# Engineering an antibody Fv against an Lrp/AsnC regulator

The target is an Lrp/AsnC family transcriptional regulator from Pseudomonadota.

Target sequence: MQNLEDSGVITKRVALLDPDKLNIGVTVFVRIKTNQHTYEWLDNFAKGIEKIDEVIELYRMSGDIDYLLRVVVPDIQGFDAVYKRLISIADLADVSSNFAMEKIKYTTKLPLNYAG

Starting Fv, numbered sequentially along its heavy and light chains: VH: EVQLVESGGGLVQPGGSLRLSCAASGFNFSLFGMNWVRQAPGKGLEWVGEIESKHFSYTTHYAESVKGRFTISRDDSKNSLYLQMNSLKTEDTAVYYCAREPPIGGTNPDNPNFLAPWGQGTTVTVSS VL: DIVMTQTPLSLSVTPGQPASISCKSSQSLAYNDDITLLNWVLQKPGQSPQRLIYEASNRDSGVPDRFSGSGSGTDFTLKISRVEAEDVGVYYCMQSLGLLTFGQGTKLEIK

The predicted pose of the binder on its target:
């Protein structure tokens, strides 16, 4: 523990929460395409996403899509509300969403063997 | 530039039918719900109905005054919204506007997806 | 349906004087703690409707700062600090929380 903290490998300590007990047990992966590739567009988009608490991850992607969001909501109606906010944030060429039907493996436990 | 352009209005007898179109450009039409709103001569604005985007399975809703007589449809491949009006009555005489669903929670009114566009309107006259 | 009640239905105002229009809804228009889905729409003579104010208090692009919206819950007000000749038209409040509904309209004329 001390060696990992001294090196900065351990950055923060947090509690792991049960999403089902928080009524946010539905996970949706949202794939976004844009025809806009400026820093100003990205800054506006990222700032808009920061205001939506249900969006817990945002990644800029390589390949066929430009951004990937992980969204947690109670149900389909909850996601529909998030969707209407998403399409208002910025100029988007395409928005597609996939509901995670089953969480087969999820962990914050990182593999340590590659260090060094 | 975001634009909505209605067409198909005209003179029709009571009991007749007419189909209106709304052509959309300058935004991704498939992401947004759409509304029809009408205005009778000398009167205020009256909502006619809506059709939601593909995300909401194209669900439709209608004002009670037009249920069973009017049908809203859309063709996302043609960026087009339609209003089929059957069994027309004289009280259906109005200018008909299409409008994109109002946005929620935007921060920049210059963003095309945060605009609130209306078409120029098309006139429907129902008289004998 | 959410009923929108607008007063007055007609206003005649001397240029340079203020104007105020009230709108009341049959139920709260709060979408969440931060967002209220009340809009003000202006229809100038011979033109299609145009949004003036969104989310109760925010001016649309190009709308002069003499226009201000206020209110929350069920009670809303549009104010024009100094009416100009170009402000003539019919003002509607419109809610977008549910299926769209409009107030009756307030016709603004120059005295």
């Amino acid at each position: 523990m001390q060696n990992l903290e001294d090196s900065g490998v351990i950055t923060k300590r947090v509690a792991l929460l049960d999403p089902d007990k928080l009524n946010i047990g539905v996970t949706v992966f949202v794939r976004i395409k844009t025809n806009q590739h400026t820093y100003e567009w990205l800054d506006n988009f990222a700032k808009g996403i920061e205001k939506i608490d249900e969006v817990i991850e945002l990644y800029r992607m390589s390949g066929d899509i430009d951004y990937l969001l992980r969204v947690v909501v109670p149900d389909i109606q909850g996601f529909d509300a998030v969707y209407k906010r998403l399409i208002s944030i910025a100029d988007l060429a395409d928005v597609s969403s996939n509901f995670a039907m089953e969480k087969i493996k999820y962990t914050t436990k990182l593999p340590l063997n590659y260090a060094g | 530039e975001v634009q909505l352009v209605e067409s198909g209005g005209g003179l029709v007898q009571p009991g007749g039918s007419l189909r209106l179109s709304c052509a959309a450009s300058g935004f991704n039409f498939s992401l947004f719900g759409m509304n029809w709103v009408r205005q009778a001569p000398g009167k205020g604005l009256e909502w006619v109905g809506e059709i939601e985007s593909k995300h909401f399975s194209y669900t439709t809703h209608y004002a009670e005054s037009v249920k069973g007589r009017f049908t809203i449809s859309r063709d996302d491949s043609k960026n087009s919204l339609y209003l089929q009006m059957n069994s027309l009555k004289t009280e259906d005489t109005a200018v008909y506007y299409c409008a994109r669903e109002p946005p929620i929670g935007g921060t920049n009114p210059d963003n095309p997806n945060f605009l609130a566009p209306w078409g120029q309107g098309t006139t429907v006259t129902v008289s004998s | 349906d959410i009923v929108m009640t607008q007063t007055p239905l007609s206003l005649s105002v001397t240029p340079g004087q203020p104007a105020s229009i009230s709108c009341k809804s049959s139920q709260s228009l709060a979408y969440n703690d931060d967002i209220t889905l009340l809009n003000w729409v202006l229809q100038k003579p011979g033109q299609s409707p145009q949004r003036l104010i969104y989310e109760a208090s925010n001016r649309d692009s190009g709308v002069p700062d003499r226009f201000s919206g206020s209110g929350s819950g069920t009670d809303f007000t549009l104010k024009i600090s100094r009416v100009e000749a170009e402000d003539v038209g019919v003002y509607y409040c419109m809610q977008s929380l549910g299926l769209l509904t409009f107030g009756q309209g307030t016709k603004l004329e120059i005295k």

All structures and binding changes here are computed predictions, not measurements.

## Heavy-chain loops and light CDR1

The first mutant has glutamine in place of heavy Glu52 and glutamate in place of light Asp33. Neither original residue steadily contacts the target. Predicted engagement is comparable to that of the starting design, which remains the current lead. The replacements also lack steady contacts, which probably explains the tolerance.

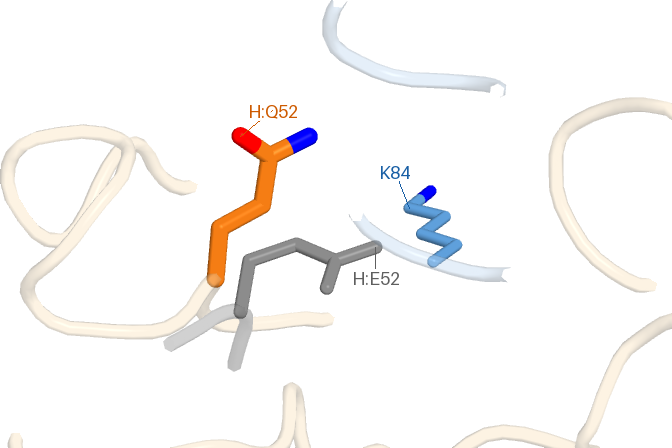
Glutamine (orange) replaces heavy Glu52 (gray), with target Lys84 in blue. The close-ups each come from a single predicted structure, whose polar contacts are dashed; some don't hold up in repeat predictions, and the text doesn't count them.

Next come tyrosine in place of heavy Glu52 and serine in place of heavy Ile104, which rests against target Lys84 and hydrogen-bonds through its backbone to Ser88. With these mutations, the predicted interaction is severely undermined. No reliable pose emerges, so lost packing and crowding by tyrosine are only conjectures.

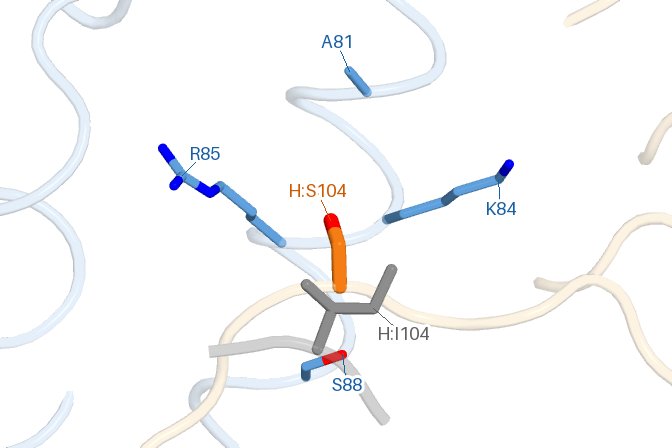
Serine replaces heavy Ile104, shown with target Ala81, Lys84, Arg85 and Ser88.

Another mutant has methionine in place of heavy Asn111 and tyrosine in place of light Ile35. The asparagine touches target Ala90 and hydrogen-bonds to the backbone of Ser88 and Ile89; the isoleucine grazes target Arg85. In predicted binding, this mutant is impaired. Methionine meets target Ala90 and tyrosine meets Arg85, but heavy positions 111 and 113 lose their hydrogen bonds, a plausible cause.

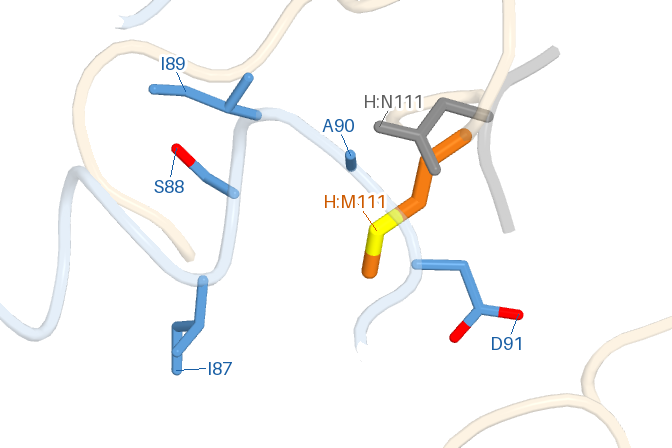
Methionine replaces heavy Asn111 beside target Ile87 through Asp91.

## Around the target helix bearing Asp80 and Tyr83

Histidine in place of heavy Gly33 accompanies proline in place of heavy His55. The glycine has no steady contact, while heavy His55 leans on target Tyr83. If both are introduced, the predicted verdict is improvement, and this mutant becomes the current lead.

Heavy His33 hydrogen-bonds to target Asp80 and packs against Tyr83. Heavy Pro55 fits against target Tyr83, Val95 and Ser96, its backbone bonding to Ser97, and heavy Ser53 gains a hydrogen bond to target Tyr83. Surrounding this tyrosine apparently outweighs contacts lost at target Ala81 and Ala90, though neither mutation can be credited alone.

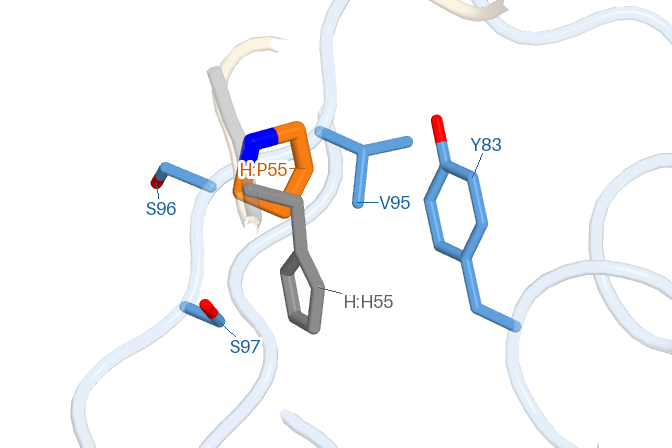
Proline replaces heavy His55 near target Tyr83 and Val95 through Ser97, with the old binder overlaid on the new pose.

Now aspartate stands in place of heavy His33, the partner of target Asp80, and tryptophan in place of heavy Ile104, which covers target Ala81, Lys84 and Arg85. Introduced into the current lead, they impair predicted binding. Aspartate forms a salt bridge with target Lys84 but is probably repelled by Asp80. Tryptophan, despite its size, loses the contact with target Arg85.

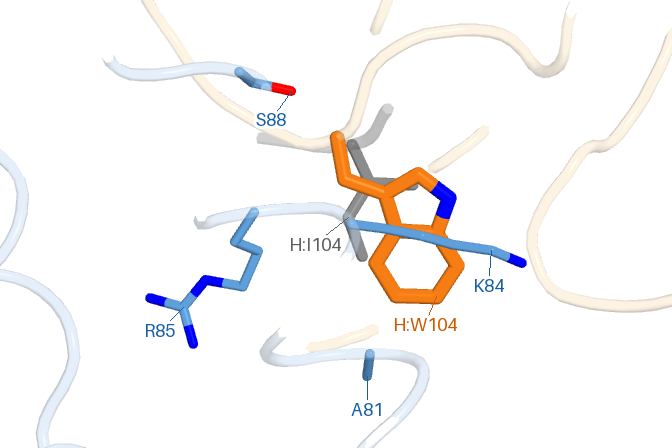
Tryptophan replaces heavy Ile104 beside target Ala81, Lys84, Arg85 and Ser88.

Consider valine in place of heavy Leu31, which touches target Leu92 and Val95, with threonine in place of heavy Asn113, now only marginally in contact. Against the current lead, predicted binding is about equivalent. Valine loses target Leu92 but keeps Val95 and a backbone hydrogen bond to Tyr83, which may suffice. Threonine rests against target Ser88.

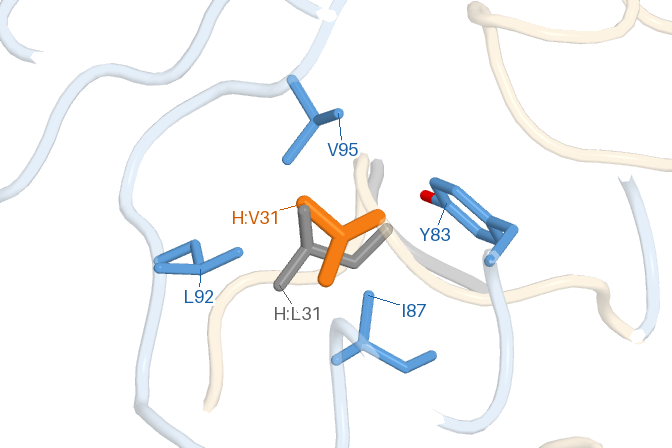
Valine replaces heavy Leu31 near target Tyr83, Ile87, Leu92 and Val95.

Glycine in place of heavy His33 and tyrosine in place of heavy Pro55 alter two neighbors of target Tyr83. Predicted engagement is reduced relative to the current lead. The new tyrosine contacts target Tyr83 and bonds to the Val95 backbone, but the pose shifts. Hydrogen bonds to target Asp80 and Tyr83 and a salt bridge to Asp94 disappear, probably outweighing the gains.

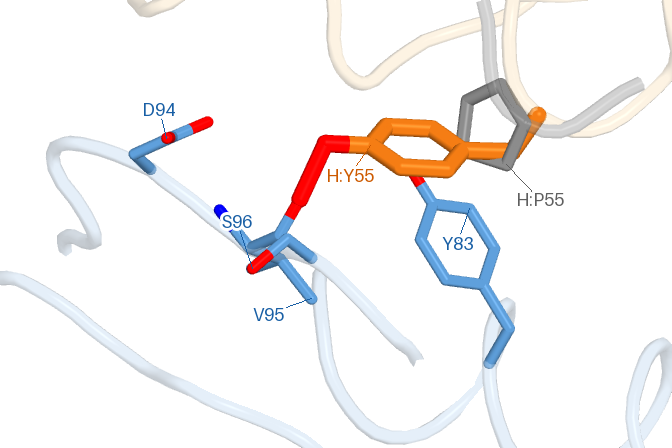
Tyrosine replaces heavy Pro55 near target Tyr83 and Asp94 through Ser96, with the old binder overlaid on the new pose.

Leucine in place of heavy His33 and aspartate in place of heavy Ile104 change the partners of target Asp80 and Lys84, respectively. As a result, the modelled interaction is greatly undermined. Leucine finds no steady contact, and aspartate pairs with target Lys84. That salt bridge seems poor compensation for the lost packing and hydrogen bonds.

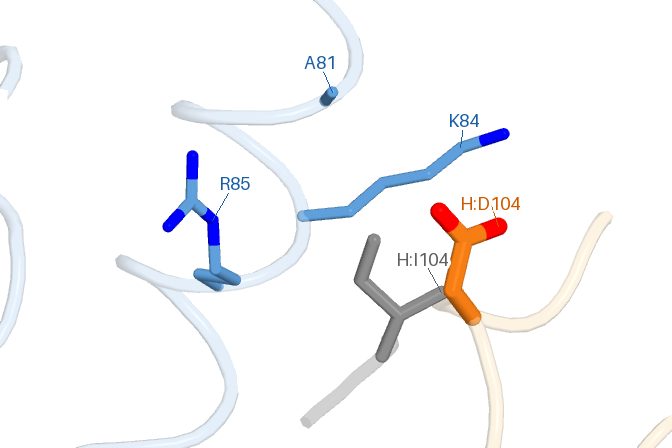
Aspartate replaces heavy Ile104 beside target Ala81, Lys84 and Arg85.

Lysine in place of heavy His33, beside target Asp80 and Tyr83, comes with threonine in place of light Leu97, which has no steady contact. In binding terms, the mutant is predicted to be impaired. Threonine makes no lasting contact either. Lysine lies near target Lys84 without pairing with Asp80, suggesting that either charge meets repulsion here.

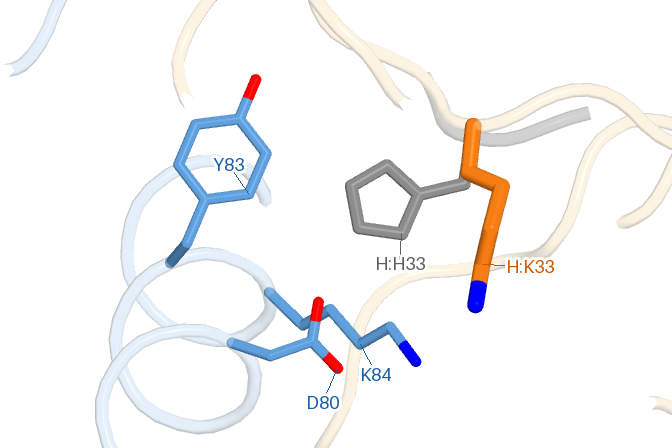
Lysine replaces heavy His33 near target Asp80, Tyr83 and Lys84.

## The helix end and the adjoining strand

Arginine in place of heavy Pro103, which brushes target Lys84 and Ser88, joins isoleucine in place of the noncontacting light Leu97. If these are introduced, the expected verdict is impairment. Arginine packs against target Ile87 and Ser88, isoleucine stays unengaged, and heavy Asn111 loses its bond to target Ser88. The contacts do not clearly explain the result; proline's rigidity may matter.

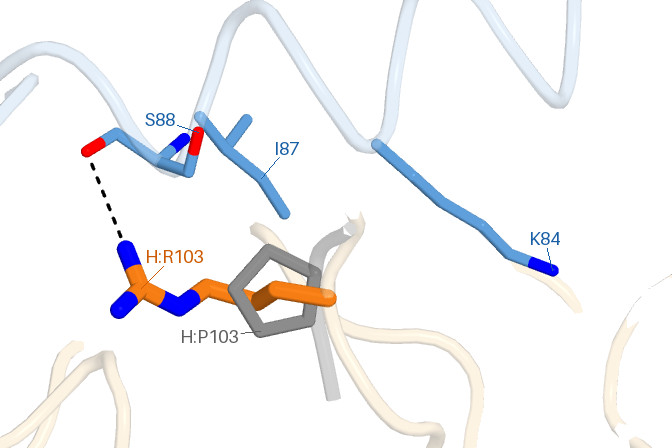
Arginine replaces heavy Pro103 near target Lys84, Ile87 and Ser88.

Take asparagine in place of heavy Lys54, which forms a salt bridge with target Asp94, and methionine in place of heavy Pro55, against the same strand. Together they impair predicted binding. Methionine packs broadly, reaching target Phe79, but asparagine has no steady partner. Losing the salt bridge and hydrogen bonds to target Tyr83 and Ser97 is the likely cost.

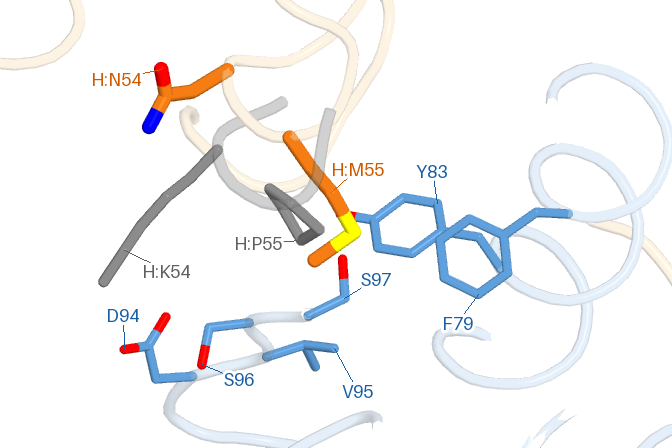
Methionine and asparagine replace heavy Pro55 and Lys54 near target Phe79, Tyr83 and Asp94 through Ser97.

Methionine in place of heavy Asn28 is paired with tryptophan in place of heavy Ser30. The asparagine bonds to the backbone of target Leu92 and Ala93, while the serine skims target Tyr83 and Ala93. Versus the current lead, predicted binding is far weaker. Methionine only packs against target Leu92, tryptophan scarcely engages, and heavy Lys54 loses its salt bridge. The added bulk may unsettle the strand contacts.

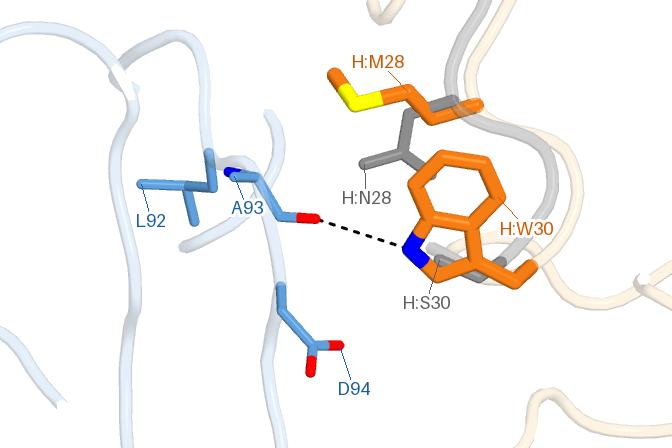
Methionine and tryptophan replace heavy Asn28 and Ser30 near target Leu92, Ala93 and Asp94.

Glycine in place of heavy His33 and phenylalanine in place of heavy Pro55 revisit the residues flanking target Tyr83. Predicted engagement is sharply reduced. Phenylalanine touches target Phe79, Tyr83 and Ser97, but the bonds to Asp80 and Ser97 vanish. Heavy Phe56 also loses target Ile76 and Phe79, perhaps displaced by the new ring.

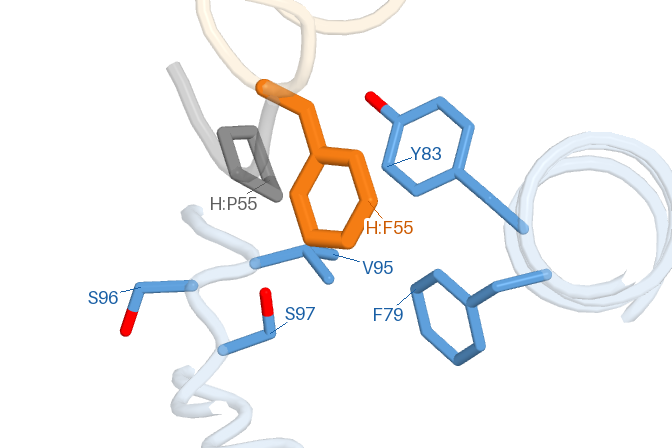
Phenylalanine replaces heavy Pro55 near target Phe79, Tyr83 and Val95 through Ser97.

## The periphery and the strand-facing loops

Glutamine in place of heavy Glu52 now accompanies valine in place of light Ala30, both positions without steady target contact. Owing to this pair, the predicted interaction is reinforced, and the mutant becomes the current lead. Neither replacement engages the target, so contacts do not explain the gain. The earlier glutamine mutant changed little, but its background and partner mutation differed.

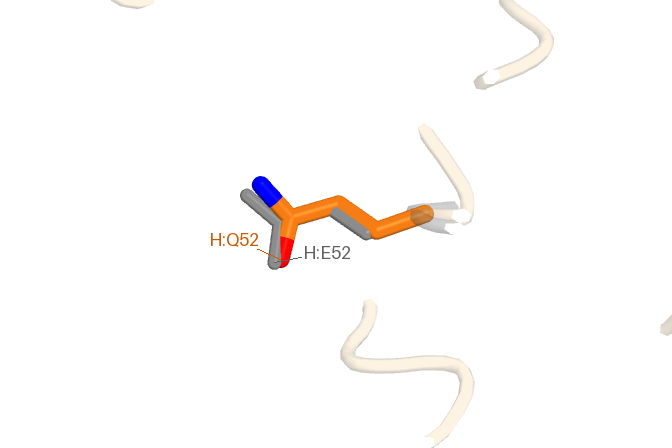
Glutamine replaces heavy Glu52, with no target residue close enough to draw.

Next are threonine in place of heavy Asn28, bonded to target Leu92 and Ala93, and histidine in place of heavy Gly105, which grazes target Ser88. In predicted binding, the mutant is essentially unchanged. Histidine remains marginal, and threonine simply rests against target Ala93. The asparagine's hydrogen bonds therefore appear dispensable.

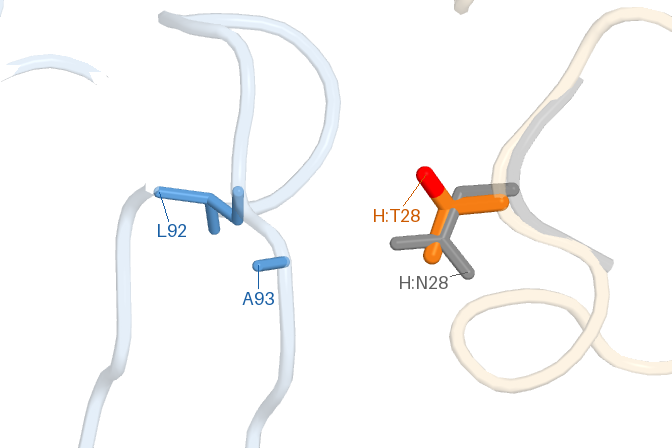
Threonine replaces heavy Asn28 beside target Leu92 and Ala93.

Glycine in place of heavy His33 and tyrosine in place of heavy Pro55 return on the current lead, changing the partners of target Asp80, Tyr83 and Ser97. The predicted verdict is severe impairment. No pose is trustworthy, but the direction agrees with the earlier test of this pair.

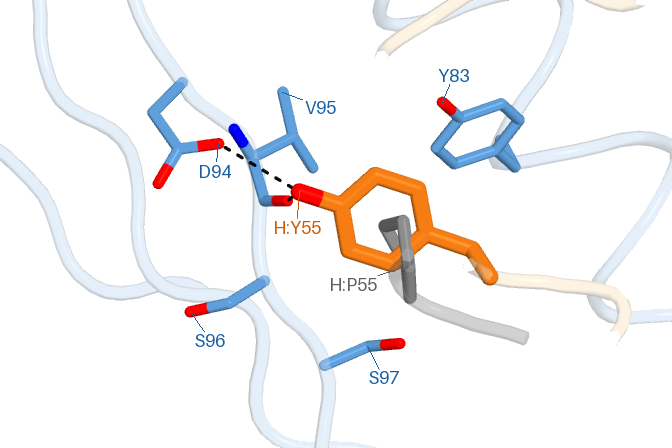
Tyrosine replaces heavy Pro55, shown with target Tyr83 and Asp94 through Ser97.

Asparagine in place of heavy Pro55, between target Tyr83 and the strand, comes with leucine in place of heavy Gly105, near target Ser88. Introduced together, they have little effect on predicted binding. Leucine hardly engages. Asparagine keeps the packing and hydrogen-bonds to target Val95 and Ser97, apparently an adequate substitute for proline.

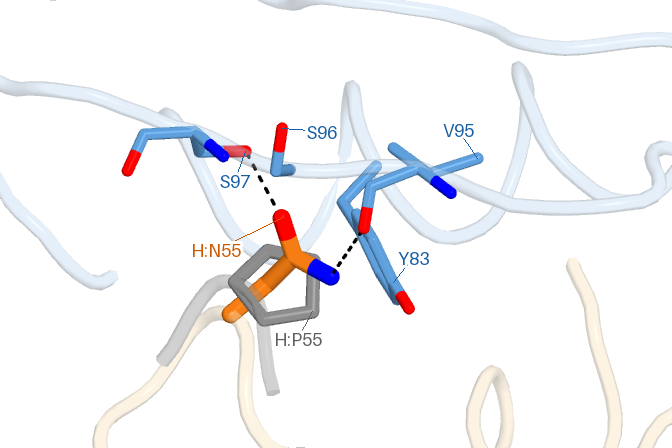
Asparagine replaces heavy Pro55 near target Tyr83 and Val95 through Ser97.

## The whole interface

The best design carries heavy His33, Gln52 and Pro55 with light Val30. It is predicted to bind far better than the start, with moderate confidence in the modelled interface.

Final sequence: VH: EVQLVESGGGLVQPGGSLRLSCAASGFNFSLFHMNWVRQAPGKGLEWVGEIQSKPFSYTTHYAESVKGRFTISRDDSKNSLYLQMNSLKTEDTAVYYCAREPPIGGTNPDNPNFLAPWGQGTTVTVSS VL: DIVMTQTPLSLSVTPGQPASISCKSSQSLVYNDDITLLNWVLQKPGQSPQRLIYEASNRDSGVPDRFSGSGSGTDFTLKISRVEAEDVGVYYCMQSLGLLTFGQGTKLEIK

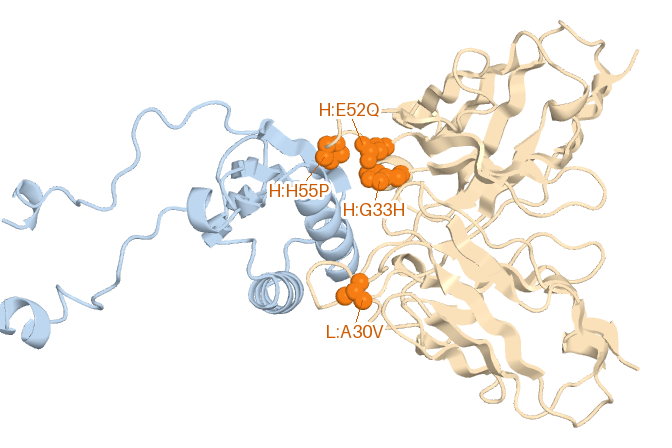
The final complex shows the target in pale blue, the binder in pale orange and the changed side chains as orange spheres.

The predictions favor a binder that surrounds target Tyr83 while holding both helix and strand. Heavy position 33 suits histidine, which can hydrogen-bond to target Asp80 without placing a full charge near Lys84. Heavy position 55 suits a compact proline or asparagine, flanked by lysine for target Asp94 and phenylalanine for the helix. Heavy Ile104 and Pro103 supply nonpolar packing along that helix, and heavy Glu101 pairs with target Lys84. Heavy positions 28, 31, 105 and 113 tolerate some variation.

Because the mutations come in pairs, individual preferences remain inferences. On the heavy chain, the predictions disfavor charge, leucine or glycine at 33, bulky residues at 30 or 55, and replacement of Ile104.